# Designing a minibinder for a murein L,D-transpeptidase family protein

How do you cover a protein surface where acidic and basic side chains sit among greasy ones? A binder has to bury the nonpolar parts while giving the charges partners to replace the water they lose. That is the problem posed by this loop-rich site on a murein L,D-transpeptidase catalytic domain family protein from Gammaproteobacteria.

The target: MLYTTLKGLLFSACCSFLFALNTATAQERPSNPFNYAPLGNDQSILVMLNKLSRAAPAANPRVISLALSALDCALTQGMSPARNLTVIDYSLVSTQPRLWVFDLATGKLLFQELVAHGMKTGKNFARNFSNTYGSHQTSLGLFRTKETYVGANGYSLRMEGLESGFNDKAMERAIVFHGADYVDLKLAKKLGHLGRSHGCPAVRRGIARKVIDTIKGEQFLFSYYPDQQWLAKSQFLNCSNNQSLAKN

The starting binder, 90 residues long: MSLVEQMMESVKKFMEKHKNNKNYLDVAESIYDRLEEIYKNPNGPDVPQKVSDIEMLIYELVEELPGDKLLKEMAKLVMKKKIEEDKKRQ

In silico complex, binder last:
């Protein structure tokens, strides 16, 4: 409490000038993912955005920017340090890679994959999203990954939805990250869209264990769509430190 | 007949009924191939995953043909197979 308040006061008054002169954020920290500190300001976010955008030229920089803003909000609120960040852009057609996993210590792209959305979210274009149990729709926003288990979909990753009203029913809805054989472009050409789930993000079976083992354990996953209600009302996109980035 | 064999029979009937629709045939063949894999190795560790994949492929066809009786029967059979597999894991 006092540490957070003192930190804010120093940055808002005199330390803004000193912080701007101290561009130490231009140097990469050692590759120790458990010591990754919160980004803490717009300048640090812009440096990371540049690294991630160069690593993933097919990803929309605006979506990466929103994902970094949401992550920074979570870290500033005292959530566990992040080693990696997963970004899903559901505004892209399901038959294009629209999932990216970034290493935050190095700024490198670890994975670029297709990802399924929920059957009631849409066909090739995702258009309908929900937090409602039984909707068979994908949810939007920031998630925190949890433990793995073996269930009906095989090796699966539990995810906690962090955004009240938008995805915070995810655990209750049993929304998990898993592999599936219907995530396959050959089949998608016959269907007119990638195979779909009941709301879980699913990747191709052959990569699923690698992705899950990378992103498990209190890491962050950001699911994007240009939904005006979510963009306007998400507390993670409208965090006091990152408000200007969320409005662009 | 086992649930897998019953589903394989229903898929065969569906493919004959829709023999002039290549897209439906291709999806049905994908279902059949996965059922055949389960038939050949019914206690394999990946059977629950294959059953879940088959279920979703059946629902893809149900969405295109919502009144089709063979697809409705396949949906019932795959749900019974899921329950059967869940009981094995308890």
């Amino acid at each position: 409490m006092l540490y957070t308040t003192l930190k804010g006061l120093l940055f808002s008054a005199c330390c803004s000038f000193l912080f701007a002169l101290n561009t130490a954020t231009a140097q990469e920290r050692p590759s120790n993912p458990f010591n990754y500190a919160p980004l803490g300001n717009d300048q640090s976010i812009l440096v990371m955005l540049n690294k991630l955008s160069r690593a993933a030229p097919a990803a929309n920089p605006r979506v990466i920017s929103l994902a970094l803003s949401a992550l920074d909000c979570a870290l500033t609120q005292g959530m566990s340090p992040a080693r990696n960040l997963t970004v899903i852009d559901y505004s892209l057609v399901s038959t294009q890679p629209r999932l990216w996993v970034f290493d935050l210590a190095t700024g490198k792209l670890l994975f670029q994959e297709l990802v399924a959305h929920g059957m009631k979210t849409g066909k090739n274009f995702a258009r309908n999203f929900s937090n409602t149990y039984g909707s068979h729709q994908t949810s939007l926003g920031l998630f925190r990954t949890k433990e793995t288990y073996v269930g009906a979909n095989g090796y699966s990753l539990r995810m906690e939805g962090l955004e009240s009203g938008f995805n915070d029913k995810a655990m209750e809805r049993a929304i998990v990250f898993h592999g599936a054989d219907y995530v396959d472009l050959k089949l998608a050409k016959k269907l007119g869209h990638l195979g779909r789930s009941h709301g879980c993000p699913a990747v191709r079976r052959g990569i699923a264990r690698k992705v899950i083992d990378t992103i498990k354990g209190e890491q962050f996953l950001f699911s994007y769509y240009p939904d005006q209600q979510w963009l306007a009302k998400s507390q993670f996109l409208n965090c006091s430190n990152n408000q200007s980035l969320a409005k662009n | 007949m086992s649930l897998v064999e019953q589903m394989m029979e229903s898929v065969k009937k569906f493919m004959e009924k829709h023999k002039n629709n290549k897209n439906y045939l291709d999806v049905a063949e994908s279902i059949y191939d996965r059922l055949e894999e389960i038939y050949k190795n019914p206690n394999g560790p990946d059977v629950p995953q294959k059953v879940s994949d088959i279920e979703m492929l059946i629902y893809e066809l149900v969405e295109e043909l919502p009144g089709d009786k063979l697809l409705k029967e396949m949906a019932k059979l795959v749900m019974k197979k899921k329950i059967e597999e869940d009981k094995k894991r308890q």

Every structure and binding outcome here comes from computation, and none from measurement. The binder meets the site mainly with helix 3, helped by helix 2. Each step edits the best design so far, called the baseline.

Step 1. E63Q takes the charge off a helix 3 glutamate that forms a salt bridge with target R196. The thing to know about E63Q is that it greatly weakens the predicted interaction, so the baseline stays. Q63 rests against target M119 and hydrogen-bonds to K120, apparently a poor trade for the charge pair.

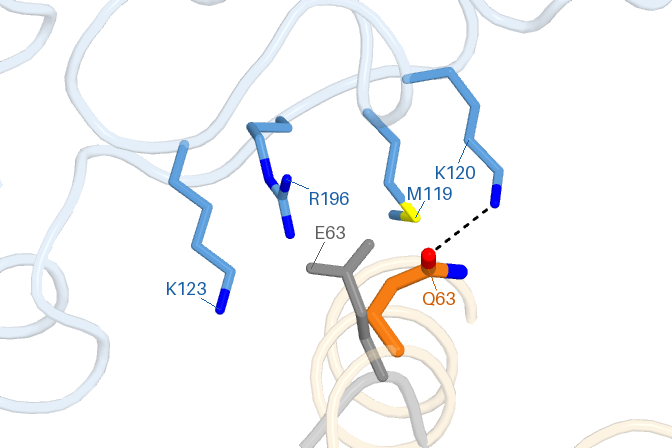
E63Q, with the old side chain gray, the new one orange, and target M119, K120, K123 and R196 blue. Only one of the repeated predictions is pictured each time, with dashes for its possible hydrogen bonds; the description keeps to bonds found in a majority of the models.

Step 2. E63N and E64A replace neighboring glutamates that pair with target R196 and K123, respectively. With this pair under evaluation, the result is a far looser predicted binder than the baseline, and both edits are dropped. The variant cannot be placed reliably on the target, so its contacts are unknown. Lost charge pairing is a plausible cause, though the two edits' shares cannot be separated.

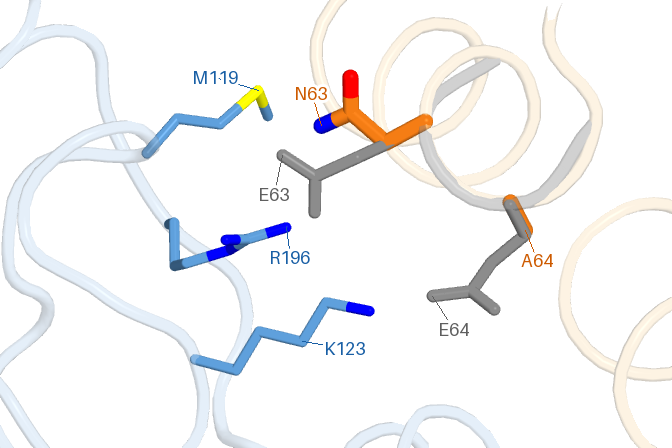
E63N and E64A, laid onto the earlier design's pose, near target M119, K123 and R196.

Step 3. Y59H changes a helix 3 tyrosine that lies against target M119 and H198. The likely effect is that binding gets weaker in the model, so tyrosine stays. H59 still meets M119 and hydrogen-bonds to H198, but its more polar ring may suit the methionine less well.

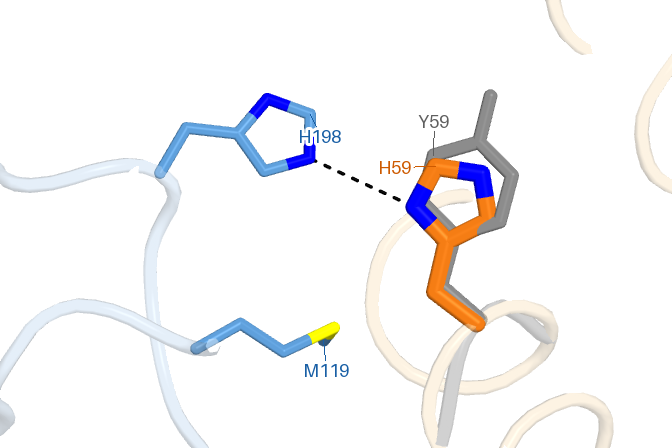
Y59H beside target M119 and H198.

Step 4. Q49S shortens a helix 3 glutamine that touches target N153, G154 and R205, hydrogen-bonding to the arginine. The Q49S form is predicted to grip the target much more tightly, and it becomes the baseline. S49 keeps the N153 contact and makes a backbone-to-backbone hydrogen bond with target A152, while binder E55 gains a hydrogen bond to target H198. In this version of the binder, serine may help the helix settle against the loop.

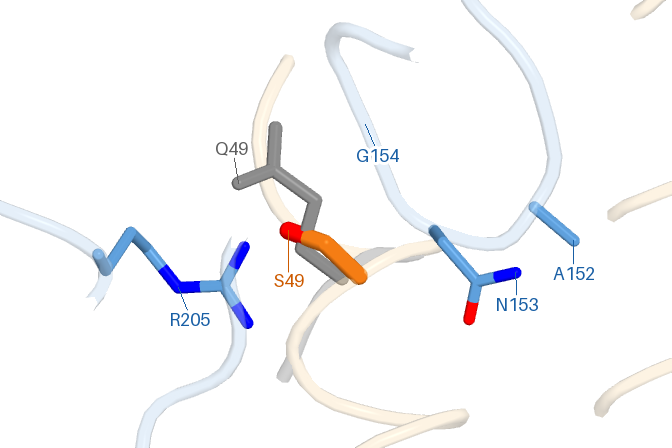
Q49S with target A152, N153, G154 and R205.

Step 5. D53Q replaces a helix 3 aspartate that pairs with target R205 and hydrogen-bonds to the backbone of target D181, close to that residue's own negative charge. As a result of D53Q, predicted affinity decreases sharply, and the edit is discarded. Q53 touches target D181 and Y182 but makes neither polar link, and helix 2 loses contacts with target K190 and D181. The aspartate's bonds seem to outweigh any repulsion.

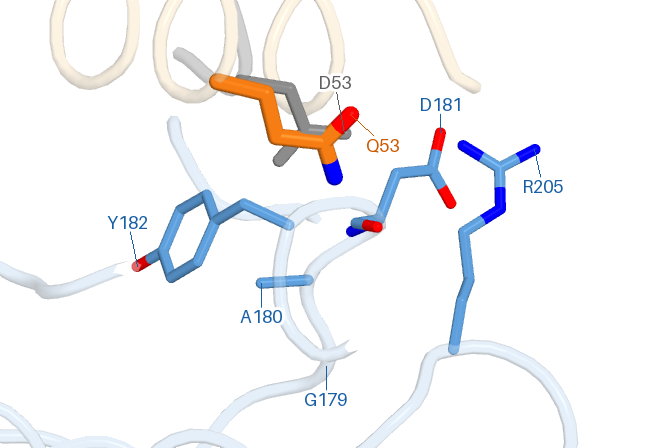
D53Q among target A180, D181, Y182 and R205.

Step 6. S49R puts a long, positive side chain where serine meets target A152 and N153. Variant S49R, modelled against the target, shows a large loss in affinity, so serine remains. R49 forms a salt bridge with target D181, but it also sits near the positive target R205, and the binder's hydrogen bonds to A152 disappear. Repulsion and a disturbed fit probably cost more than the bridge returns.

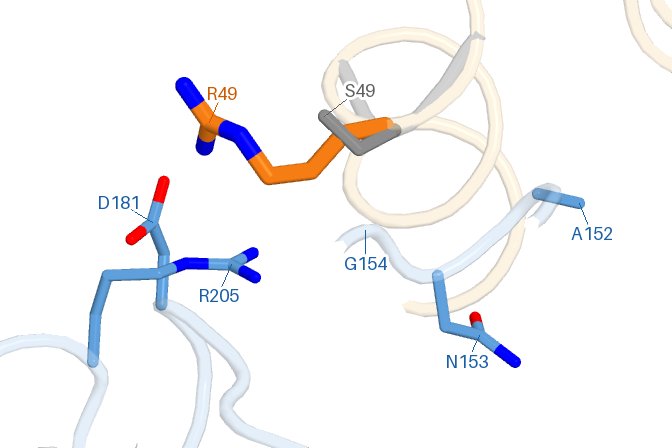
S49R, with the old binder laid onto the new pose, near target A152, N153, D181 and R205.

Step 7. S49E places an acid beside target A152 and N153, while Y59F removes the hydroxyl from the ring against target M119 and H198. The thing to know about this pair is that it greatly weakens the computed interaction, and neither edit is kept. E49 retains the A152 backbone bond and pairs with target R205, F59 keeps both neighbors, and binder S52 switches its hydrogen bond from A152 to N153. These reasonable-looking contacts do not explain the loss.

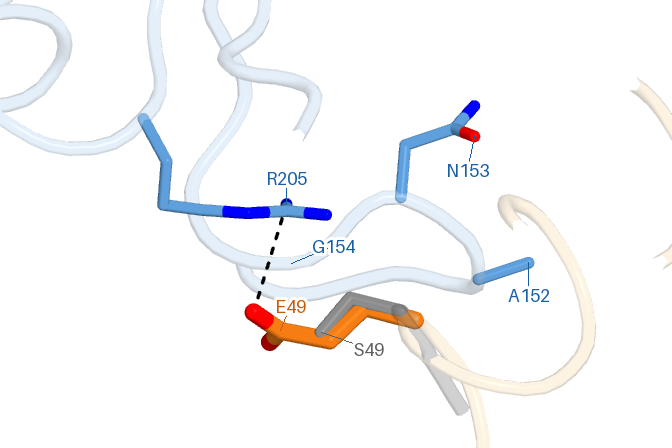
S49E with target A152, N153, G154 and R205.

Step 8. N23D adds a negative charge on helix 2, where asparagine leans on target K190. Evaluating N23D gives a looser predicted binder than the baseline, which stands. D23 only grazes the lysine, and binder E55 loses its bond to target H198. An opposite charge nearby apparently cannot substitute for close contact.

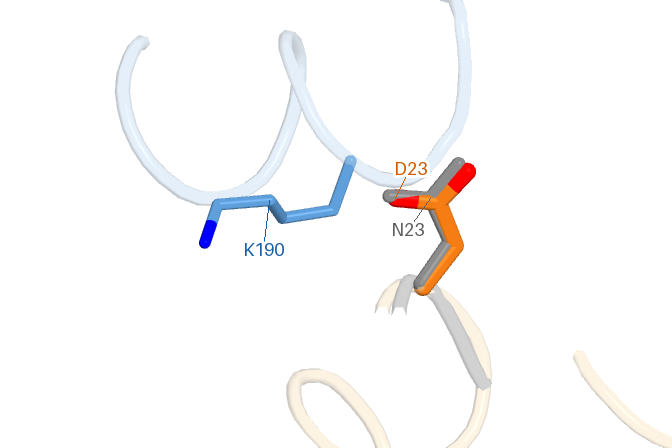
N23D beside target K190.

Step 9. S2N alters a loop residue near the binder's N-terminus that has no lasting contact with the target. The expected effect is that binding gets neither stronger nor weaker, and the baseline is unchanged. N2 finds no regular partner either, as fits a position outside the interface.

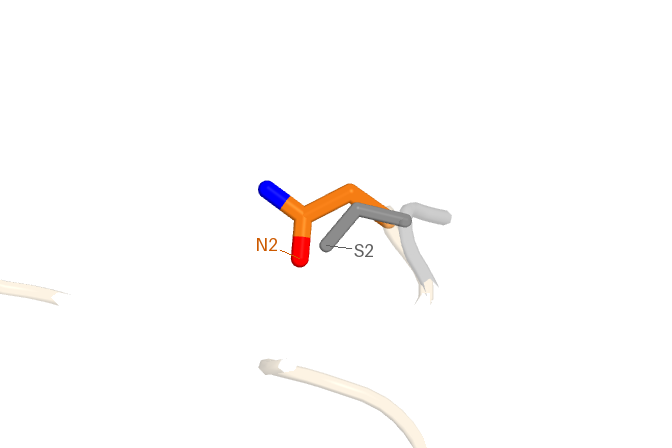
S2N, with no target residue near enough to draw.

Step 10. M56A and L57V shrink two nonpolar residues on helix 3: the methionine touches target M119, Y182, S197 and H198, and the leucine touches target L187. This form is predicted to grip the target about as tightly, and it is not adopted. A56 reaches only Y182, while V57 just brushes Y182 and L187. Binder E63 picks up target M119, but the contacts leave it unclear why so much trimming is tolerated.

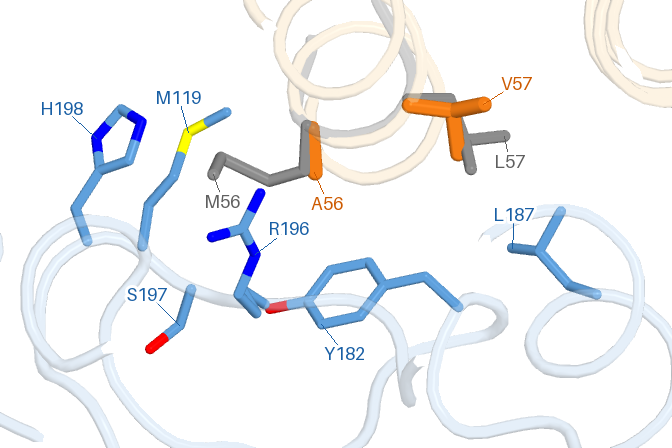
M56A and L57V facing target M119, Y182, L187, S197 and H198.

Step 11. R34F swaps in an aromatic ring for a helix 2 arginine that forms a salt bridge with target D181. As a result of R34F, computed affinity holds, and the baseline keeps its arginine. F34 still lies against D181, suggesting that this particular charge pair adds little.

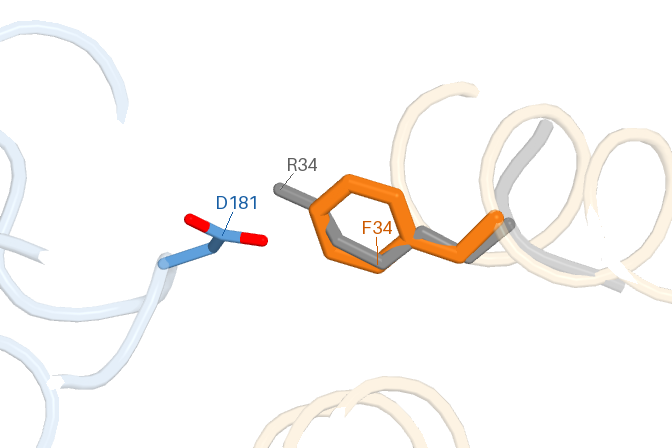
R34F beside target D181.

Step 12. Y59L replaces the ring against target M119 and H198, and R89A shortens a helix 4 arginine touching target G151 and A152. This variant, modelled against the target, shows essentially no change in affinity and is set aside. L59 keeps M119, while A89 has no consistent contact. Unless the edits offset each other, a nonpolar contact at 59 seems sufficient and R89 dispensable.

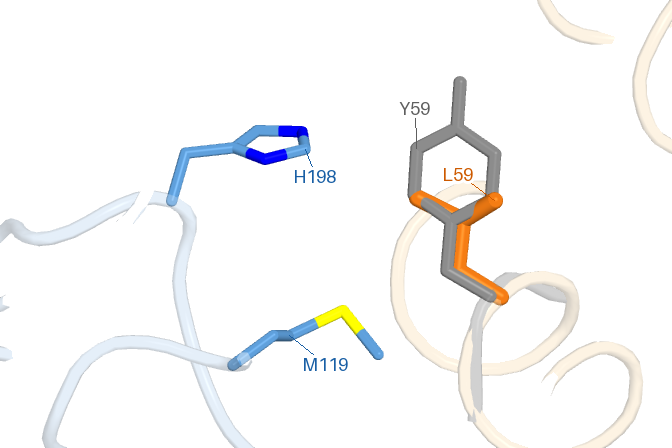
Y59L beside target M119 and H198.

Step 13. M56H and L57W bring rings to helix 3, where methionine meets target M119, Y182, S197 and H198 and leucine meets target L187. The thing to know about these edits is that together they strengthen the predicted interaction, and both enter the baseline. H56 keeps all those neighbors except M119, and W57 spreads across target D181, Y182 and L187. Binder S52 shifts its hydrogen bond to target N153, and binder E55 lets go of H198. The broad tryptophan ring may cover the site better, but neither edit is tested alone.

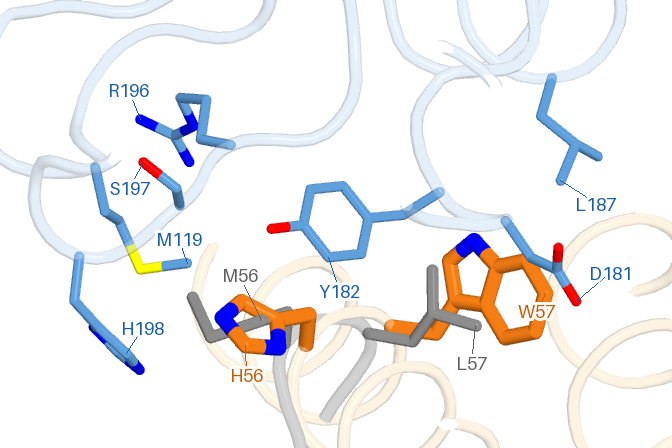
M56H and L57W facing target D181, Y182, L187, S197 and H198.

Step 14. S49Q restores the original glutamine where serine contacts target A152 and N153. Evaluated on the new baseline, S49Q gives about as tight a predicted binder, so serine is retained. Q49 again reaches target N153, G154 and R205, and now also makes the A152 backbone bond. Serine's earlier advantage therefore seems to depend on the surrounding residues, and size alone cannot account for it.

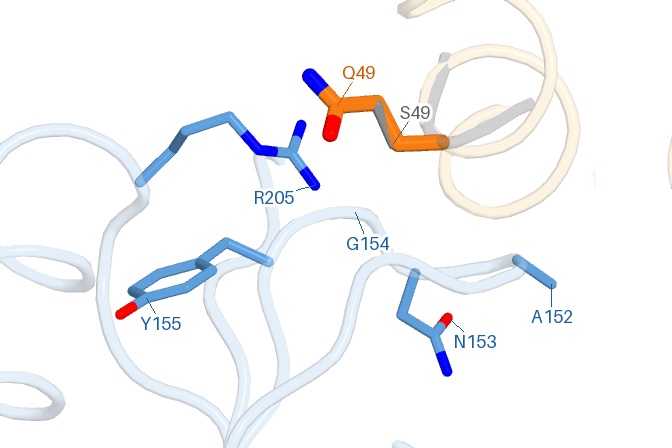
S49Q with target A152, N153, G154 and R205.

Step 15. E60Y replaces a helix 3 glutamate that touches target L191 and holds target R196 by both a salt bridge and a hydrogen bond to its backbone. The likely effect is that modelled binding gets much weaker, and glutamate stays. Y60 lies against target L191 and H193 but gives up R196. Binder H56 takes over the bond to that backbone, which apparently cannot make up for the missing charge pair and the contacts lost at target K190 and D181.

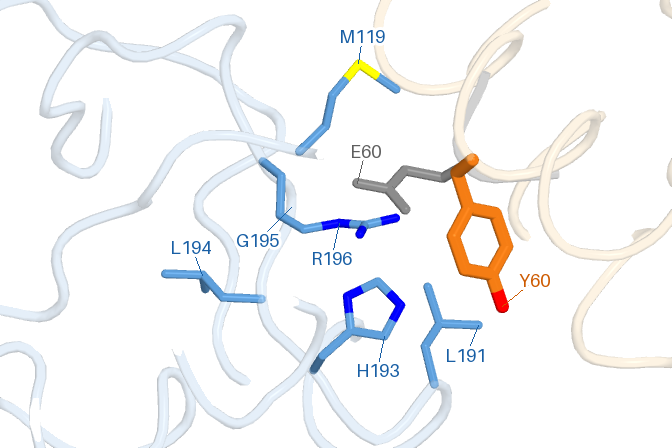
E60Y among target L191, H193 and R196.

The best design overall carries Q49S, M56H and L57W. It is predicted to bind far better than the starting binder, with a confidently modelled interface.

Its sequence: MSLVEQMMESVKKFMEKHKNNKNYLDVAESIYDRLEEIYKNPNGPDVPSKVSDIEHWIYELVEELPGDKLLKEMAKLVMKKKIEEDKKRQ

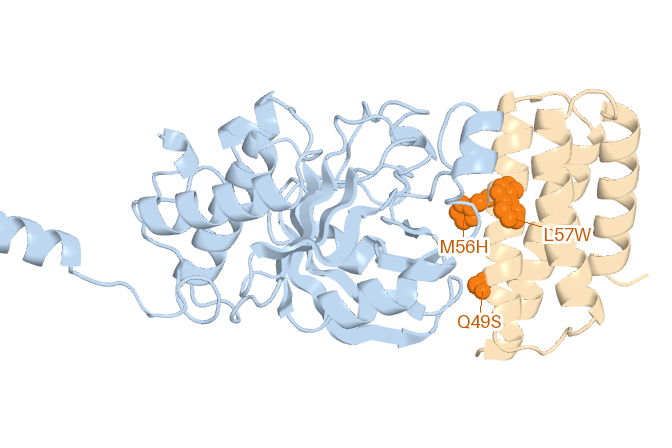
The whole final complex, with the target pale blue, the binder pale orange, and side chains that differ from the start as orange spheres.

What does this target want? Above all, the predictions favor acids along binder helix 3: D53 facing target R205, and E60 and E63 facing target R196. Binder E64 pairs with target K123, though its value is never isolated. By contrast, the salt bridge from binder R34 appears optional.

Among those charges, the predictions favor binder H56 and W57 together over the patch around target Y182 and L187, and a largely nonpolar residue at 59 against target M119. Binder position 49 does best with a neutral polar side chain, serine or, alongside H56 and W57, glutamine. The changes to avoid are neutralizing 53, 60 or 63, putting histidine at 59 or aspartate at 23, and placing arginine at 49. Glutamate at 49 is also suspect, although it is tried only together with Y59F.